# A helical minibinder for the exodeoxyribonuclease 7 small subunit

The target is the exodeoxyribonuclease 7 small subunit from Cyanophyceae: MSDSTRTSRRKSASVPNQEAWNYEVTVAKVEAIVNKIESGEMELASVFDEFNAAIEYLRQCENFLAQKRQQMNLVIHTLAEETESF

The starting binder has 91 residues: SAKIKSKIEQIKELGKTFKSLLKVPDSKELEELVEEIEESLKELEKSLEEEEEEEEEEENEEIRRQIQYIKKLAIKLAKKVLKFKLKSINQ

In silico complex, binder last:
């Protein structure tokens, strides 16, 4: 009766497993893939598939870190007071 | 058979993928692994072409051993590359 409205549009849409991307979760997924590959009994095609999946996760992590480095550089620019342009 | 040709095609794509992904690390150990995988893929490809006459791939122990060897090398390479990249992003 009353709780049907809770799941209408506000909550159920925002809570699924596919929420916003998360760095630590993605690293954990890569680590799980490494462990799975190390376990040894995978078919060759499966090793290939898992490797490619892990590489994609790592690209996402690298992009995230690059973005955070850019944000940090903006904070530090006042320290360097850099005005050199080319 | 078509099944064997599909496996050859998958193995060729695996080799290309590993080669393209190893551009970044200038590691002699990784380069040697890539070269050994490429050589092993070439040997498997030759063996599969010779056995395509009428044998199923699972009956041929030599082909099975070659696949297992390539799998072992691929696992080793994947592990080293992924652990290297994980270390570089985790610091």
């Amino acid at each position: 009766m009353s709780d049907s409205t809770r799941t209408s549009r506000r909550k159920s849409a925002s809570v699924p497993n596919q929420e916003a991307w998360n760095y630590e979760v993605t690293v954990a997924k890569v680590e799980a893939i490494v462990n799975k590959i190390e376990s040894g009994e995978m078919e060759l095609a499966s090793v290939f598939d898992e490797f490619n999946a892990a590489i994609e996760y790592l690209r996402q992590c690298e992009n995230f870190l690059a973005q955070k480095r850019q944000q940090m550089n903006l904070v530090i620019h006042t320290l360097a007071e850099e005005t050199e342009s080319f | 058979s078509a099944k064997i040709k599909s496996k050859i095609e998958q193995i060729k794509e695996l080799g290309k993928t590993f080669k393209s992904l190893l551009k970044v690390p200038d590691s002699k150990e990784l380069e040697e692994l890539v070269e050994e995988i490429e050589e092993s893929l070439k040997e498997l490809e030759k063996s599969l072409e010779e056995e395509e006459e009428e044998e199923e791939e699972e009956e041929n122990e030599e082909i099975r051993r070659q696949i297992q060897y390539i799998k072992k090398l691929a696992i080793k390479l994947a592990k080293k590359v992924l652990k290297f990249k994980l270390k570089s992003i985790n610091q």

The site spans two helical stretches of the target and the loop between them. It is largely nonpolar, including V34, L44, V47, F48, F51, I55 and L58, with acidic residues such as E38 and E62 among them. Every structure and outcome here is predicted, and none comes from a binding measurement. Each step applies swaps to the parent, the best design so far. The first parent has no reliable placement on the target.

## Binder helices 1 and 3

The first step, I70->V in helix 3, scores level with the parent. The side chain loses a methyl group, but neither version docks convincingly, so there are no contacts to compare. The swap is dropped.

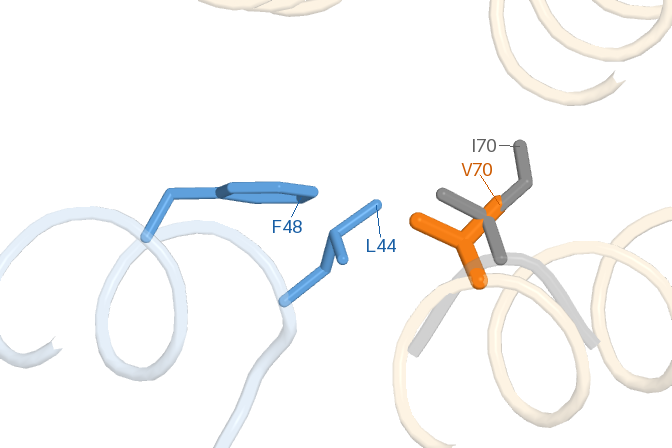
I70->V near target L44 and F48, with the old binder laid onto the new pose, the old side chain gray, the new one orange and target residues blue. Dashes in these pictures mark polar contacts in a single prediction; a bond that most other predictions lack is treated as absent in the text.

L14->D, in helix 1, is a predicted loss and is discarded. Placement stays uncertain, so contacts cannot explain it. Aspartate is charged and forms helices less readily than leucine, and either property could be the cost.

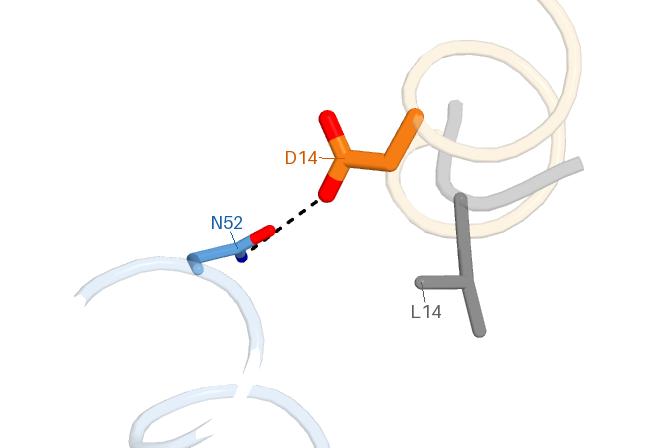
L14->D near target N52, with the old binder laid onto the new pose.

K7->D/K71->R scores above the parent and replaces it. The binder now has a defined position, with D7 in helix 1 and R71 in helix 3 both against target L44. These are packing contacts, with no salt bridge to account for the gain, and the share of each swap is unknown.

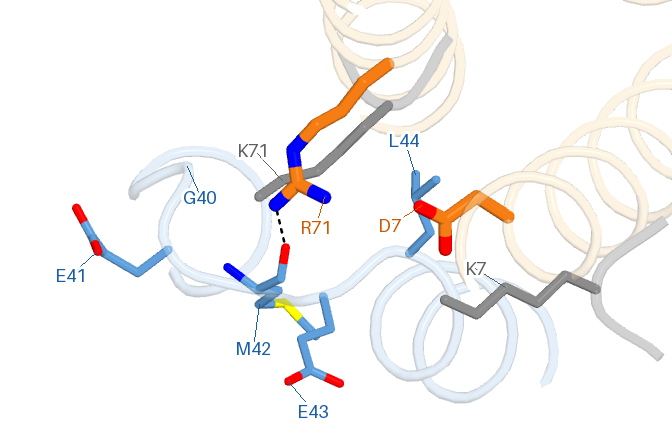
K7->D and K71->R beside the target stretch from G40 to L44.

Q10->I/A78->L scores below the new parent and is set aside. In helix 1, binder Q10 meets target A45, while I10 also reaches L44 and F48. In helix 3, L78 keeps alanine's contact with target F51 and adds V47, but binder L82 loses target I55. One of the new side chains may be nudging helix 3 out of place.

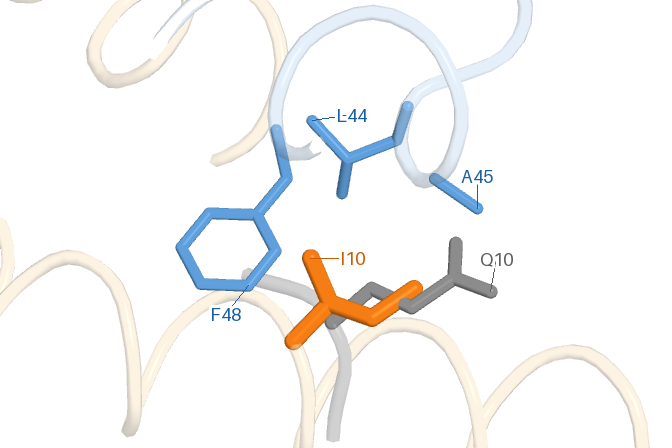
Q10->I with target L44, A45 and F48.

## Along helix 3

I75->E/I89->K brings a large predicted loss. In the parent, binder I75 rests on target V47, and I89 lies against L58, C61 and E62 while its backbone hydrogen-bonds to Y23. The variant has no dependable pose. Both swaps put a charge where a nonpolar side chain covered the target, so either could be responsible.

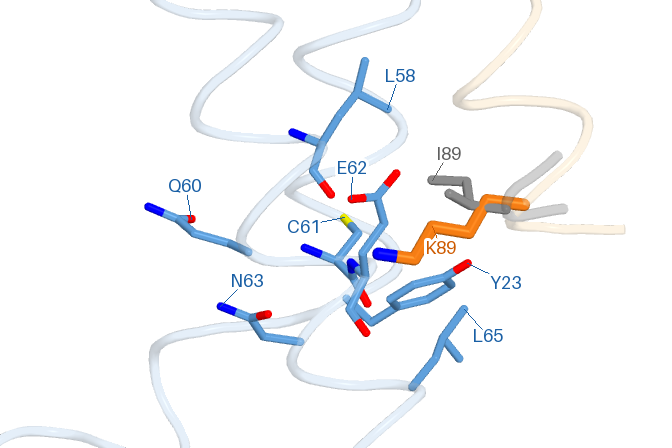
I89->K among target Y23, L58, C61, E62 and L65, with the variant laid onto the earlier pose.

E13->D/I89->E also scores far below the parent, and docking again becomes uncertain. Binder E13, in helix 1, had leaned on target F48, and aspartate is a carbon shorter. E89 would bring an acid close to target L58 and E62. Position 89 has now taken both charges with poor results, suggesting that it needs a nonpolar residue, though neither charge is tested alone.

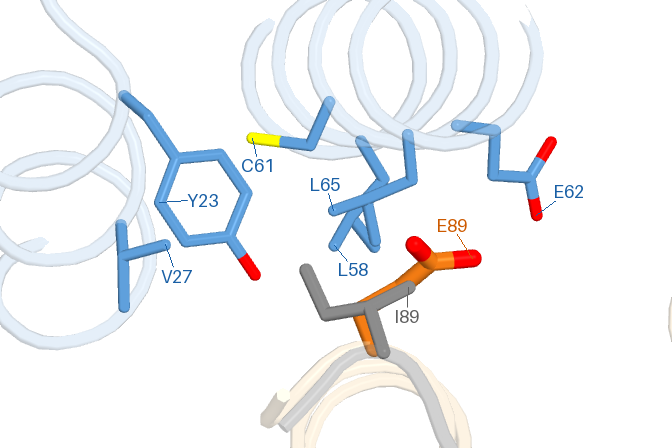
I89->E with target Y23, V27, L58, C61, E62 and L65.

On its own, I75->M is a predicted loss. The contact of isoleucine with target V47 gives way to a complex that cannot be placed with confidence. Methionine is also nonpolar, so its longer, more flexible shape may be the problem.

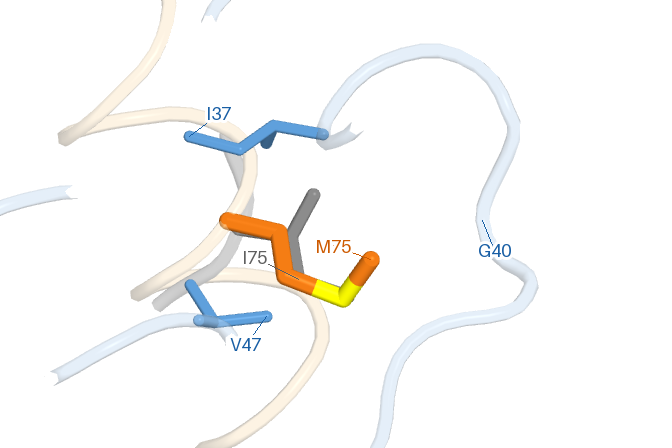
I75->M near target I37, G40 and V47.

With R71->F/K79->R, the design scores far below the parent. Binder R71 had touched target L44 and K79 had lain along E38, but the variant loses its defined position. A rigid ring at 71 or a broader charged tip at 79 might fit badly, and the two effects cannot be separated. None of these four variants is carried forward.

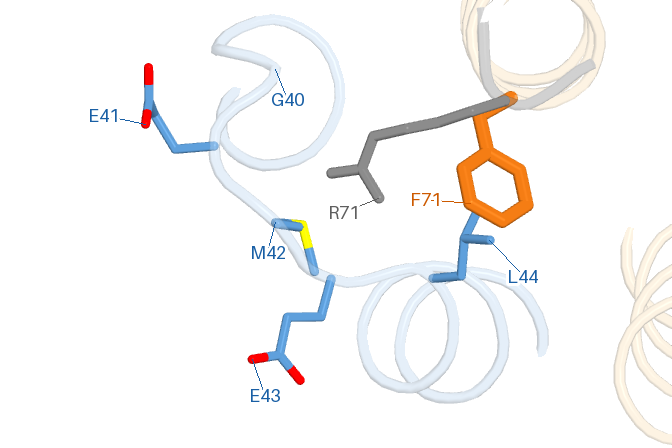
R71->F by target G40 to L44, with the variant laid onto the earlier pose.

## The target surface from L44 to F51

Q10->I, this time alone, gives a predicted gain and joins the parent. Where glutamine meets only target A45, isoleucine spreads over L44, A45 and F48, plausibly shielding that nonpolar patch from water. This also points to A78->L as the harmful part of the earlier pair.

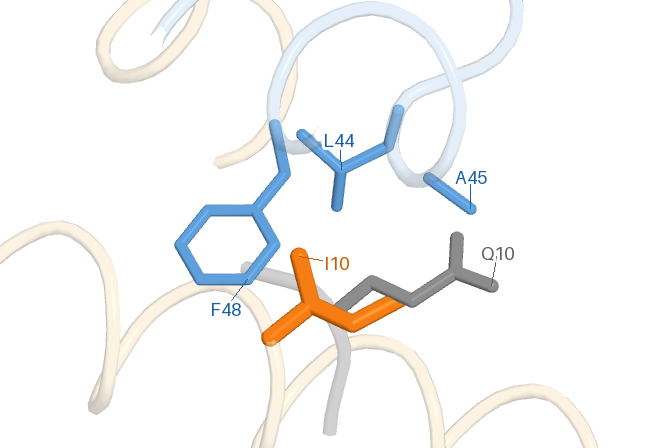
Q10->I against target L44, A45 and F48.

L14->I/A74->G is rejected with a large predicted loss. Binder L14 touches both target rings, F48 and F51, whereas I14, branched closer to the backbone, retains only F48. In helix 3, A74 grazes target L44, and glycine makes no lasting contact. Poorer cover of the rings and a looser helix could both contribute.

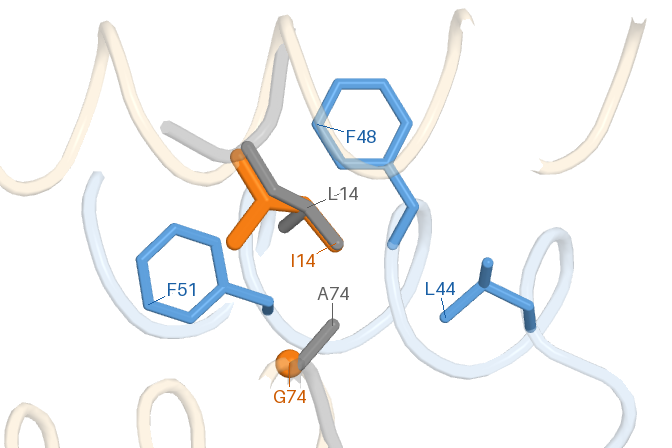
L14->I and A74->G with target L44, F48 and F51.

I75->M, repeated on the parent that carries I10, again scores below it and is left out. This time methionine keeps the contact with target V47, and binder I89 even picks up Y23. The contacts do not explain the loss, but both attempts favor isoleucine here.

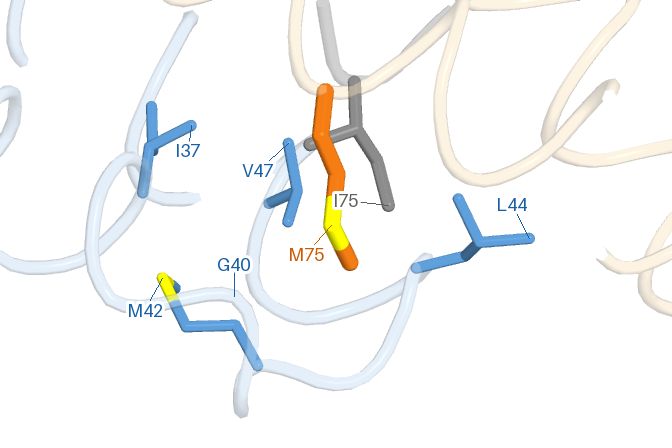
I75->M with target I37, G40, M42, L44 and V47.

## The end of helix 3 and the binder's other surfaces

For L82->Y, the predicted loss is large. Binder L82 sits among target V34, F51, A54 and I55, bridging the two helical stretches, and with tyrosine there is no trustworthy pose. The pocket probably lacks room for a ring tipped with a hydroxyl. Leucine stays.

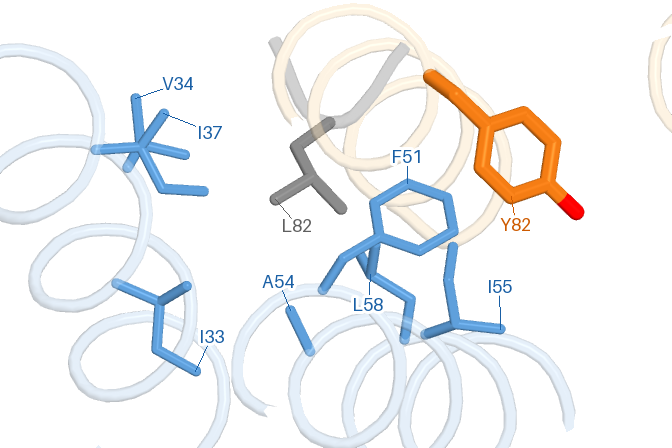
L82->Y among target V34, F51, A54 and I55, with the variant laid onto the earlier pose.

I89->L scores above the parent and is kept. In this parent, binder I89 touches target L58 and C61, and leucine extends that to E62 and L65. It has the same size and nonpolar character but branches farther from the backbone, which may improve its reach and suits a helix well.

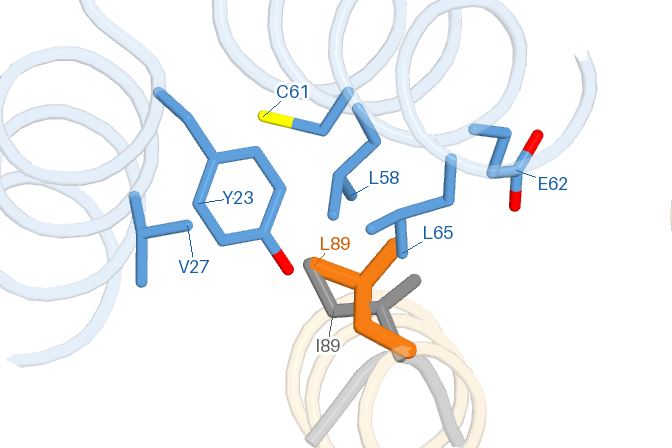
I89->L with target Y23, L58, C61, E62 and L65.

G15->L/S88->K is a predicted gain, and both swaps enter the parent. Neither position holds a persistent contact with the target before or after, so the interface offers no direct explanation. Leucine and lysine favor helices more than glycine and serine do, and either might steady the binder, at helix 1 or helix 3 respectively.

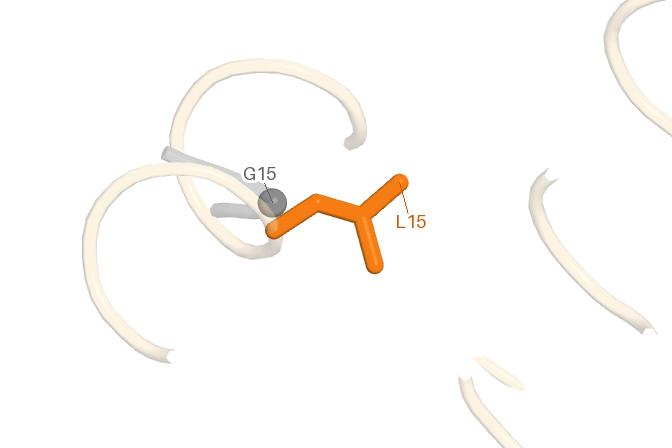
G15->L, with no target residue close enough to draw.

## Around target F51, F48 and L44

E13->P/L82->A falls far below the parent. Binder P13 only brushes target F48, on which glutamate had rested. A82 gives up leucine's contacts with F51, A54 and I55 and just skims V34 and L58, while binder T17 loses F51. A proline within helix 1 and an underfilled pocket are both plausible causes.

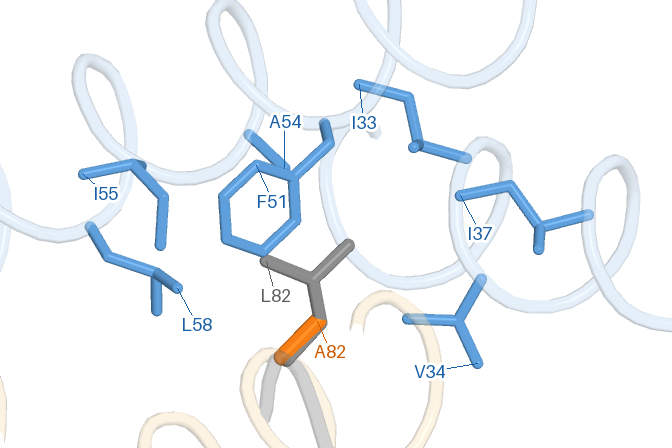
L82->A with target V34, F51, A54, I55 and L58.

A78->G produces a large predicted loss by removing a single methyl group. Alanine sits against target F51, glycine hardly meets it, and binder L82 loses I55, as it did in the variant with L78. Position 78 seems to need a small side chain that spaces helix 3 properly, and glycine may also weaken the helix.

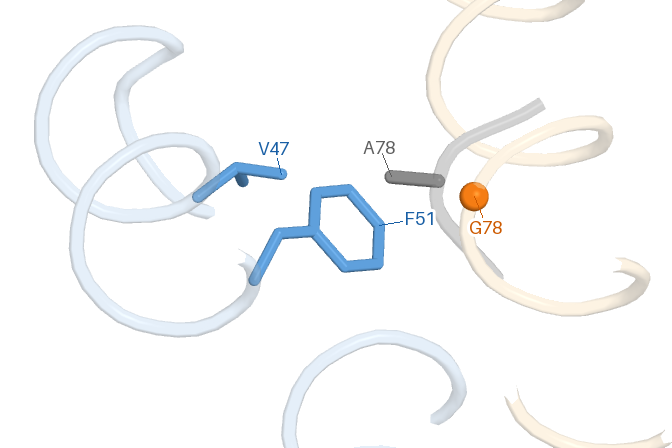
A78->G with target V47 and F51.

I11->Q, in helix 1, scores far below the parent. Glutamine still touches target L44, but the neighboring contacts shift. Binder D7 loses L44, I10 loses F48, L14 trades F51 for L44, and L21 gains F51. A polar amide at this nonpolar spot appears to reseat the helix. None of these three variants replaces the parent.

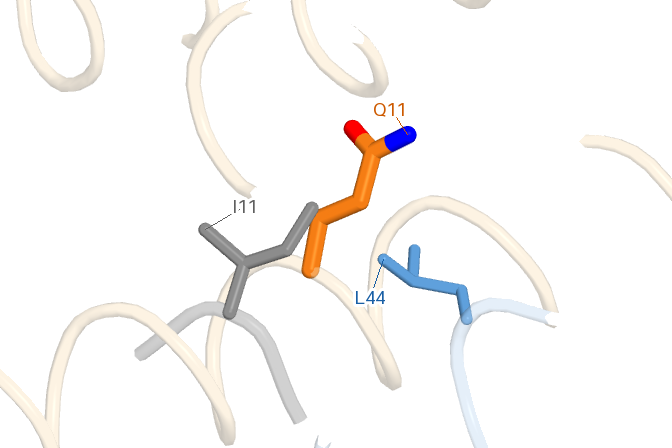
I11->Q beside target L44.

E13->S/S40->E makes no real difference, and the parent stands. Serine at binder position 13 still meets target F48, and binder position 40, in helix 2, has no stable contact either way. Binder L86 loses target L58 without an evident cost. Position 13 apparently does not require an acid.

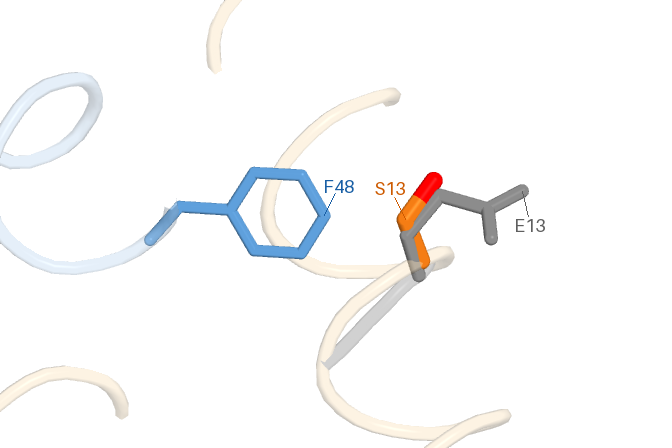
E13->S beside target F48.

## The whole interface

The best design carries K7->D/Q10->I/G15->L/K71->R/S88->K/I89->L. It scores far above the start and has a confidently predicted interface.

Its sequence is: SAKIKSDIEIIKELLKTFKSLLKVPDSKELEELVEEIEESLKELEKSLEEEEEEEEEEENEEIRRQIQYIRKLAIKLAKKVLKFKLKKLNQ

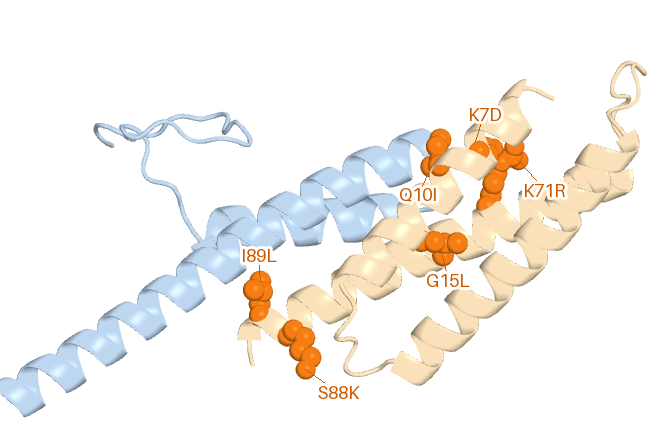
The final complex, with the target pale blue, the binder pale orange and side chains that differ from the start as orange spheres.

The predictions favor two binder helices laid over the target's nonpolar face. On helix 1, I10 and I11 cover target L44, I10 and L14 cover F48, L14 and T17 meet F51, and L21 reaches I55. Isoleucine is preferred to glutamine at both 10 and 11. Position 13 appears to accept a small polar residue.

On helix 3, the models favor I75 against target V47, a small A78 beside F51, leucine at 82 in the pocket formed by V34, F51, A54 and I55, and leucine at 89 against L58, C61 and E62. Binder V81 adds to the cover of F51, and L86 lies on V30, E31 and L58. Binder K83 and K85 form salt bridges with target E38 and E62, although no step tests them. Helix-friendly residues away from the interface may also help.

The predictions argue against aspartate at binder position 14, methionine at 75, glycine or leucine at 78, and tyrosine at 82. Charges at 75 or 89, alanine at 82, proline at 13 and glycine at 74 are also suspect, though they appear only in paired swaps. Nonpolar side chains of closely matched size and shape fare best in these models.